The target was ribonuclease P protein component 4 from Archaea, a subunit of the enzyme that trims the 5′ end of precursor tRNAs. The site was an almost entirely helical surface, where leucines and tyrosines lay among arginines and lysines.

The target sequence, which may cover only one domain: MGMKEKIVKKIAKERIEKLLELAEQRTRENNELSRKLAKRYVKLARDISMHYKVSIPKDKKQMICKKCNNFLIPGINCSVRIASSKKYVVYKCECGAEKHIFYK

The starting binder, 68 residues with two helices facing the site: DDDDDDDDDELEERFFKNMKKFNKAFNKLVEADQEEWANFKKVDKLIDRVTRSMKKVWKSLKKLEAAA

This is the structural model for those sequences.
Amino acid sequence: MGMKEKIVKKIAKERIEKLLELAEQRTRENNELSRKLAKRYVKLARDISMHYKVSIPKDKKQMICKKCNNFLIPGINCSVRIASSKKYVVYKCECGAEKHIFYK
Amino acid sequence: DDDDDDDDDELEERFFKNMKKFNKAFNKLVEADQEEWANFKKVDKLIDRVTRSMKKVWKSLKKLEAAA
């Protein structure tokens, strides 16, 4: 990996993180326009991630609904339940999509 | 006039120009978000500019790598 590609990927990672930070802030404002903007920031972060081949950190990736680009915040745009018999947590997005996050 | 030097310099200049556009567009997007952003149209336009500049950066980087 050349030096220019390394620089580009470092900048891309920083911008993905900044966009997801903004998306979280806009989602917490919990009004129609801010939540729409938050989805656009998530989409842009995913576009940067895919285009530059830079992974989104796992802890942030778990908070993203890949169906509708919500930054998932329980009580605002998703609900959370524990499937105790299955050892995982279910995040149910308002769009109907579910994420299953395994834990012990 | 040296074709090899001119080609490398031109490709490198194009890469840095595209990086400058990407940086500027992203900084303006963050700035617009932090102001009283009553105008979602402005933010949408800046998202488009960030997207386009991002694609130009990657394309110019790949051209530099192919020329090396």

Every structure and binding effect described here was computed rather than measured. Each mutant was made from the best design so far, called the parent, and compared with it. Edited residues always belong to the binder.

The first mutant had lysine in place of Glu65, and was predicted to enhance affinity. The glutamate, near the end of the binder's second helix, had sat close to the target's Glu5, negative beside negative. Lysine formed a salt bridge there instead, and turning repulsion into attraction probably explained the gain. The binder's Asp48 also picked up a salt bridge to the target's Arg40. The edit was kept.

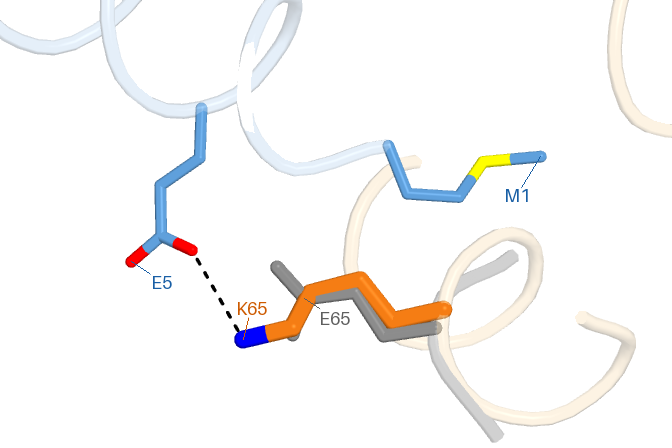
Lysine in place of Glu65 near the target's Met1 and Glu5, with the old side chain gray, the new one orange and target residues blue. Throughout, dashed lines are the polar contacts of just the one model drawn; the text follows the consensus of the predictions, so the two can differ.

Serine in place of Thr51 made for a better binder in the prediction, and was carried forward too. Both side chains only grazed the target's Leu44. Elsewhere, the binder's Asp44 settled against the target's Arg40 and its Ala68 left the target's Met1, but the contacts offered no clear reason why removing a methyl group helped.

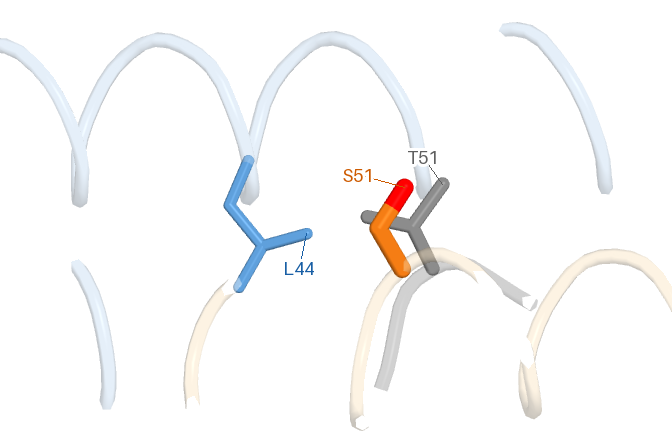
Serine in place of Thr51, beside the target's Leu44.

The next mutant combined threonine in place of Glu12 with phenylalanine in place of Trp58, and was predicted to outperform the parent. Threonine gave up a salt bridge to the target's Lys4 in the first helix's contact region. In the second helix, phenylalanine lay against the target's His51 and Tyr52, as tryptophan had, and added a backbone hydrogen bond to Tyr52. The smaller ring may have fitted more comfortably, though neither edit could be credited separately. Both were kept.

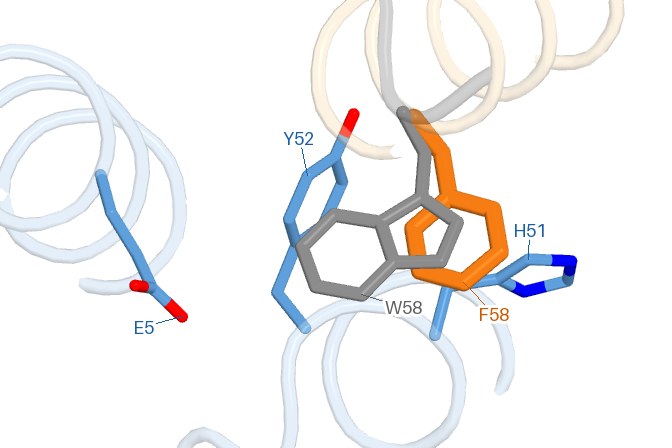
Phenylalanine in place of Trp58, with the target's Glu5, His51 and Tyr52.

Leucine in place of Phe58, together with glutamate in place of Ala68, was predicted to be detrimental to binding. Leucine still touched the target's His51 and Tyr52 but lost the backbone hydrogen bond. Glutamate, at the binder's tip, made no lasting contact, whereas this parent's alanine had rested on the target's Met1. A flat ring may suit aromatic neighbours better than leucine does, but either edit could have been responsible. The parent stayed.

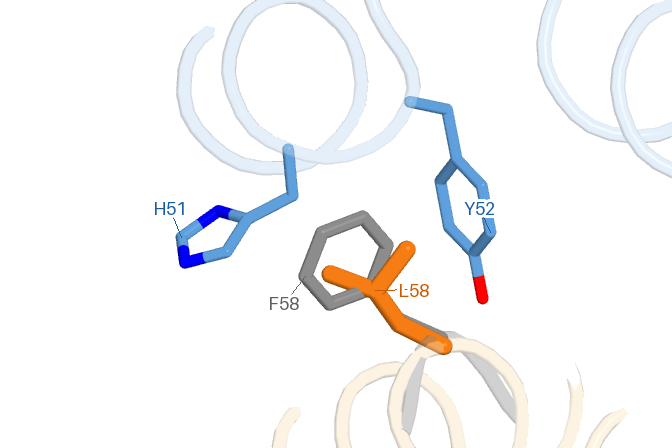
Leucine in place of Phe58, next to the target's His51 and Tyr52.

As far as predicted binding went, threonine in place of both Phe16 and Phe26 was severely detrimental. In the first helix, Phe16 had leaned on the target's Lys4, and Phe26 on its Arg15, Lys18 and Leu19. Lysine and arginine have long carbon stems that a ring can cover, and a short, polar threonine presumably could not do that job. The mutant could not be placed reliably on the target, and was dropped.

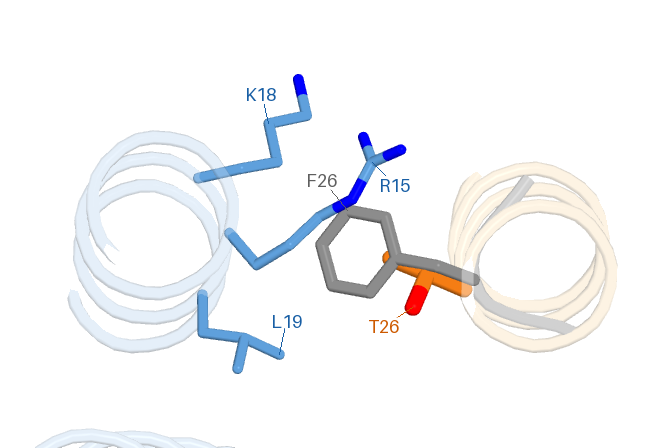
Threonine in place of Phe26, with the target's Arg15, Lys18 and Leu19.

A mutant with tyrosine in place of Asp44 and glutamate in place of Ile47 was predicted to lower affinity sharply. In the second helix, the aspartate had held the target's Arg40 through a salt bridge and a backbone hydrogen bond, while the isoleucine lay against Arg40 and the neighbouring Tyr41. No dependable complex emerged. Crowding by tyrosine or a charge in a greasy spot could each have been the cause, and neither edit was kept.

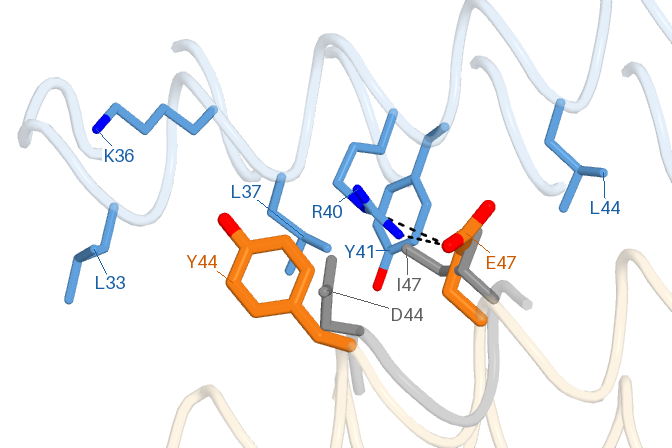
Tyrosine in place of Asp44 and glutamate in place of Ile47, around the target's Leu37, Arg40, Tyr41 and Leu44.

Arginine in place of Phe22 made for a far worse binder in the model. The phenylalanine, midway along the first helix, had rested against the target's Arg15. The edit likely traded that nonpolar contact for repulsion between positive charges, although the mutant's position was too uncertain to show it. The parent was retained.

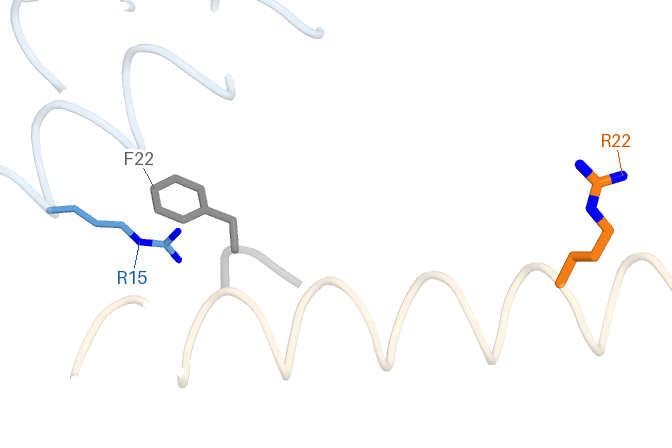
Arginine in place of Phe22, overlaid on the parent's pose beside the target's Arg15.

With arginine in place of Met54, the design was predicted to fall far short of the parent. This second-helix methionine nestled among the target's Asp47, Ile48, His51 and Tyr52, with a backbone hydrogen bond to Tyr52. Arginine might seem a natural partner for the aspartate, but no convincing bound arrangement was found. The pocket probably needed a flexible nonpolar chain and could not bury a charge. Methionine stayed.

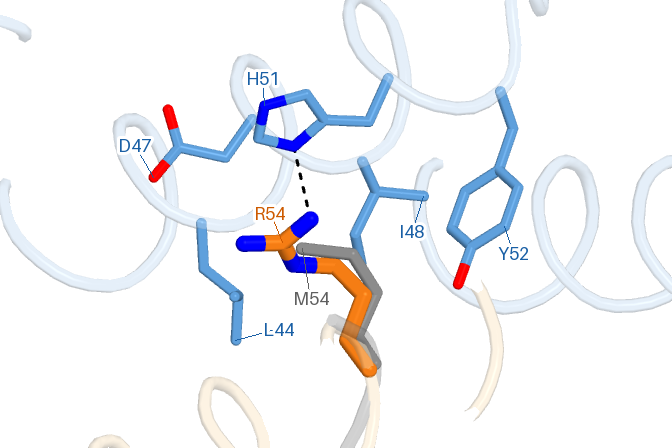
Arginine in place of Met54, among the target's Asp47, Ile48, His51 and Tyr52.

Asparagine in place of Asp33, paired with alanine in place of Val57, was expected to be very harmful to binding. Late in the first helix, asparagine kept the aspartate's contacts with the target's Leu22 and Tyr41, but its salt bridge to the target's Arg26 became a neutral hydrogen bond. In the second helix, alanine lost valine's contact with the target's Val8 and only brushed its Tyr52. Lost charge, lost bulk or both could have mattered, and the pair was discarded.

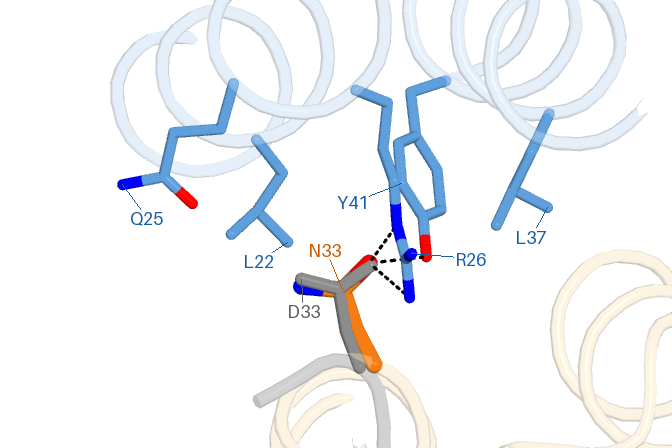
Asparagine in place of Asp33, with the target's Leu22, Arg26 and Tyr41.

For predicted binding, glutamine in place of Ala68 was roughly neutral. It touched the target's Met1 just as alanine had, and the few contacts gained elsewhere brought no clear benefit. A chain end probably has room for a longer neutral side chain without much to gain from it. The parent kept its place.

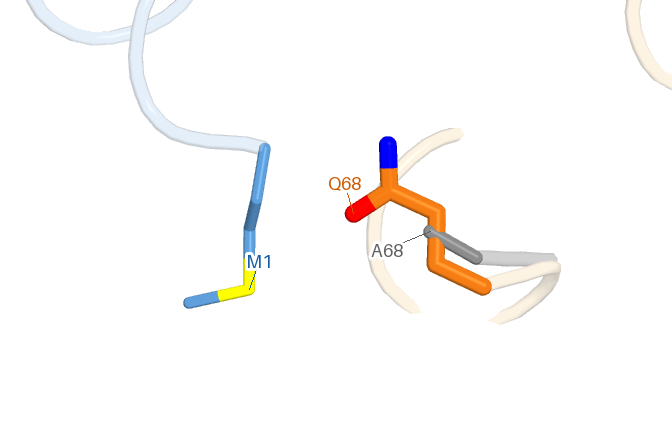
Glutamine in place of Ala68, near the target's Met1.

Threonine in place of Ile47, with alanine in place of Asp48, came out as strongly affinity-lowering in the prediction. Threonine only skimmed the target's Arg40, Tyr41 and Leu44, where isoleucine had sat firmly on the first two. Alanine lost the salt bridge to Arg40, and the binder's Asp44 lost its backbone hydrogen bond to the same residue. Weakening both packing and charge pairing around one arginine plausibly explained the loss, and neither edit went forward.

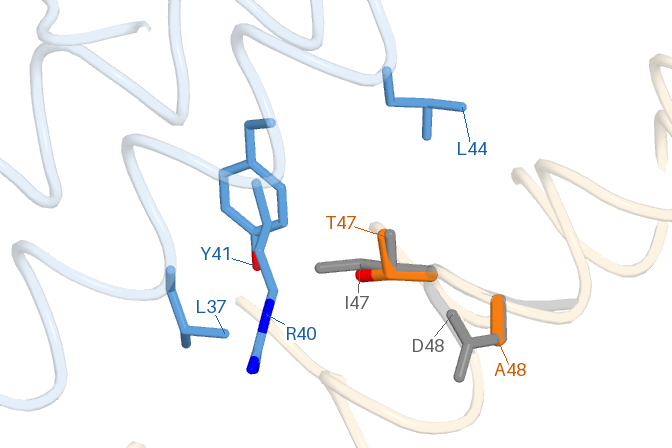
Threonine in place of Ile47 and alanine in place of Asp48, near the target's Arg40, Tyr41 and Leu44.

Arginine in place of Asp33 gave a much poorer predicted binder and was set aside. The salt bridge to the target's Arg26, the hydrogen bond to its Tyr41 and the packing on its Leu22 all vanished, leaving the new side chain without a stable partner. This edit stood alone, so the loss could be traced to position 33. Like the asparagine mutant, it suggested that a negative charge belongs opposite Arg26.

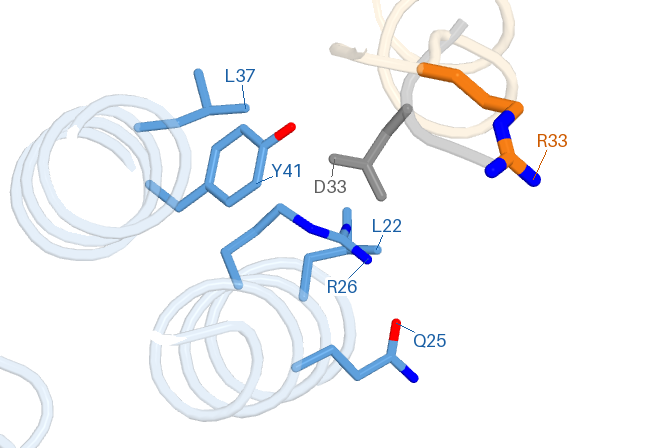
Arginine in place of Asp33, with the target's Leu22, Arg26 and Tyr41.

A mutant carrying tryptophan in place of Phe22 and asparagine in place of Asp44 was predicted to beat the parent. Where phenylalanine had reached only the target's Arg15, tryptophan also met its Ala12, Ile48 and Tyr52. Asparagine gave up the salt bridge to the target's Arg40 but still hydrogen-bonded to it. The broader ring filling spare space was an appealing explanation, though the edits were never separated. Both passed into the new parent.

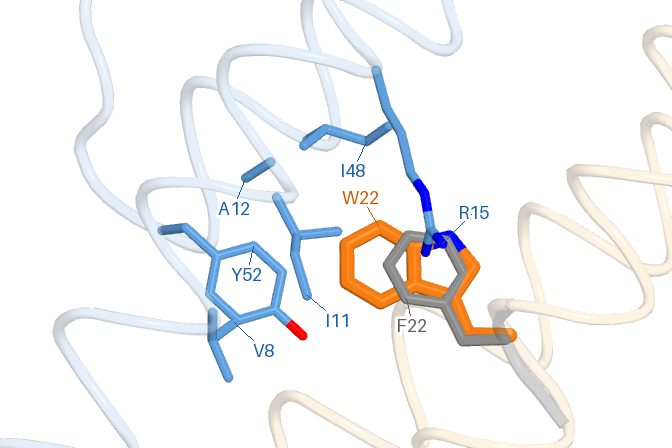
Tryptophan in place of Phe22, among the target's Ala12, Arg15, Ile48 and Tyr52.

Tryptophan in place of Phe15 was expected to be about neutral for binding. This first-helix position touched the target's Lys4 and Val8 with either ring. Meanwhile the binder's Phe16 lost the target's Lys4, and its Trp22 exchanged the target's Tyr52 for Ile11. The extra bulk seemed to reshuffle contacts more than add to them, so phenylalanine remained.

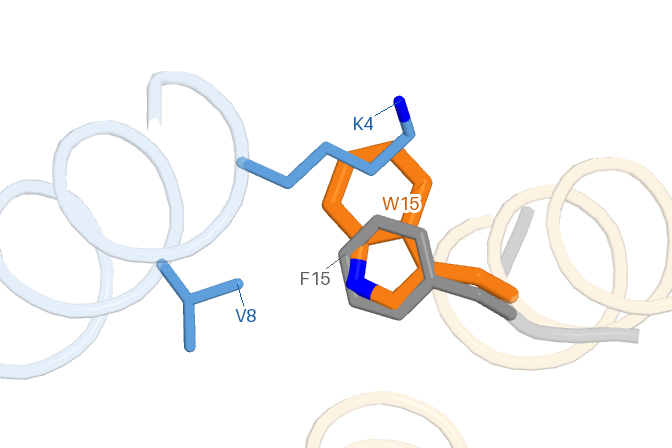
Tryptophan in place of Phe15, beside the target's Lys4 and Val8.

In terms of modelled binding, serine in place of Asn23 was detrimental. From the first helix, asparagine had hydrogen-bonded to the target's Arg15, which serine hardly reached. Serine can form hydrogen bonds too, but was probably too short to make this one. The edit was not kept.

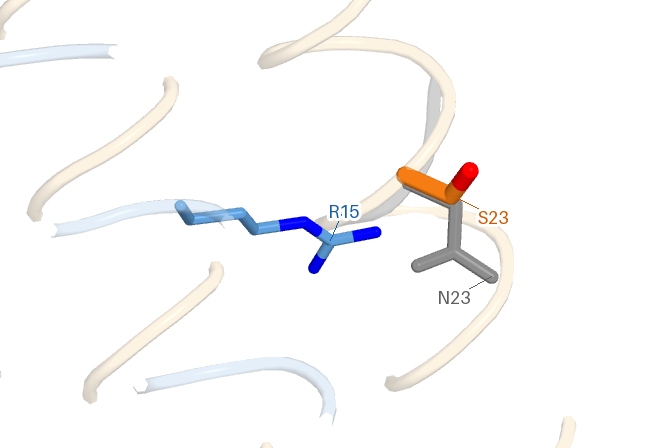
Serine in place of Asn23, near the target's Arg15.

Phenylalanine in place of Leu29, combined with lysine in place of Met54, was predicted to reduce affinity greatly. The first-helix leucine had lain against the target's Tyr41, and the methionine had filled the pocket by its Ile48, His51 and Tyr52. The mutant had no trustworthy placement and was dropped. A positive charge at position 54 was the likelier culprit, since arginine alone had done similar damage, but the phenylalanine could not be cleared.

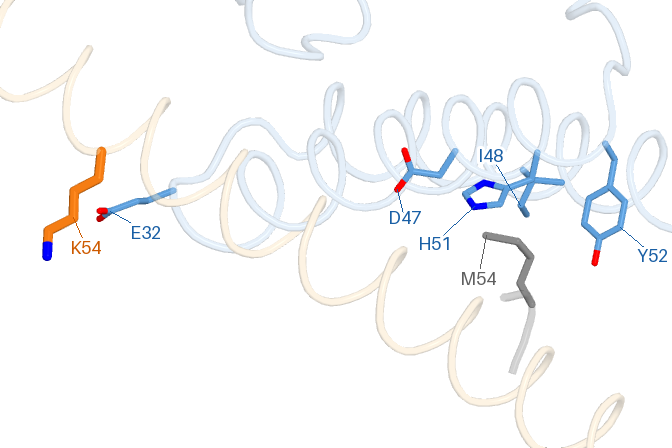
Lysine in place of Met54, overlaid on the parent's pose with the target's Asp47, Ile48, His51 and Tyr52.

Methionine in place of Val43, along with tyrosine in place of Val50, made for a much weaker binder by prediction. Both sat in the second helix. Methionine kept the contact with the target's Leu37, and tyrosine reached beyond the target's Leu44 to Ile48. However, the binder's Trp22 lost the target's Arg15 and Tyr52, and its Asn44 lost the backbone hydrogen bond to the target's Arg40. The larger side chains may have disturbed a snug fit, despite new contacts elsewhere. Neither was kept.

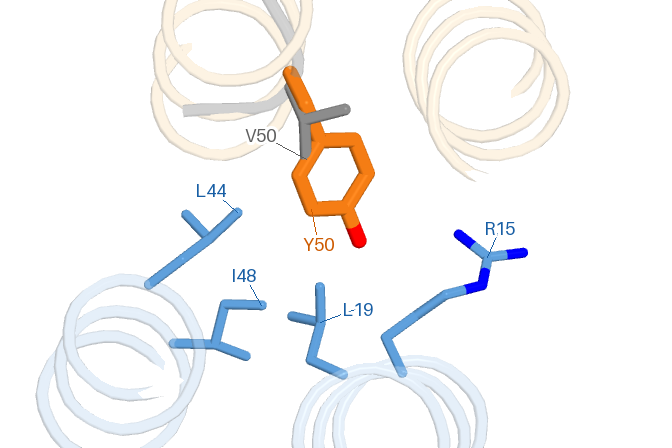
Tyrosine in place of Val50, with the target's Arg15, Leu19, Leu44 and Ile48.

The best design overall therefore carried Thr12, Trp22, Asn44, Ser51, Phe58 and Lys65. It was predicted to bind far better than the starting design, with a confidently modelled interface.

Its sequence: DDDDDDDDDELTERFFKNMKKWNKAFNKLVEADQEEWANFKKVNKLIDRVSRSMKKVFKSLKKLKAAA

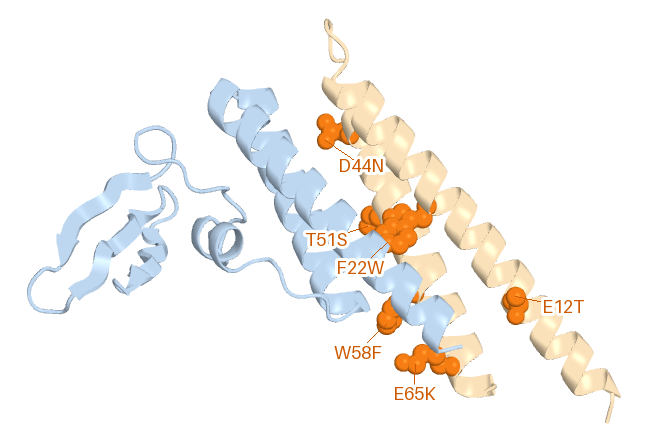
The whole final complex, with the target pale blue, the binder pale orange and side chains that differ from the start as orange spheres.

For this target, the predictions favored a nonpolar core with well-matched polar partners around it. The clearest single-edit evidence supported methionine at binder position 54, in the pocket by the target's Ile48 and Tyr52, and aspartate at 33, facing its Arg26. It also supported an aromatic ring at 22 and asparagine at 23, both against the target's Arg15, lysine at 65 opposite its Glu5, and serine at 51 for less obvious reasons.

Paired edits pointed more tentatively to tryptophan as the ring at 22, phenylalanine at 16, 26 and 58, isoleucine at 47, and compact valines at 43, 50 and 57. The target's Arg40 was well served by aspartate at binder position 48 and asparagine at 44. The predictions argued against positive charge at 22, 33 or 54, against shrinking the main nonpolar contacts into small polar ones, and against adding bulk where it reached no new surface or displaced a neighbour.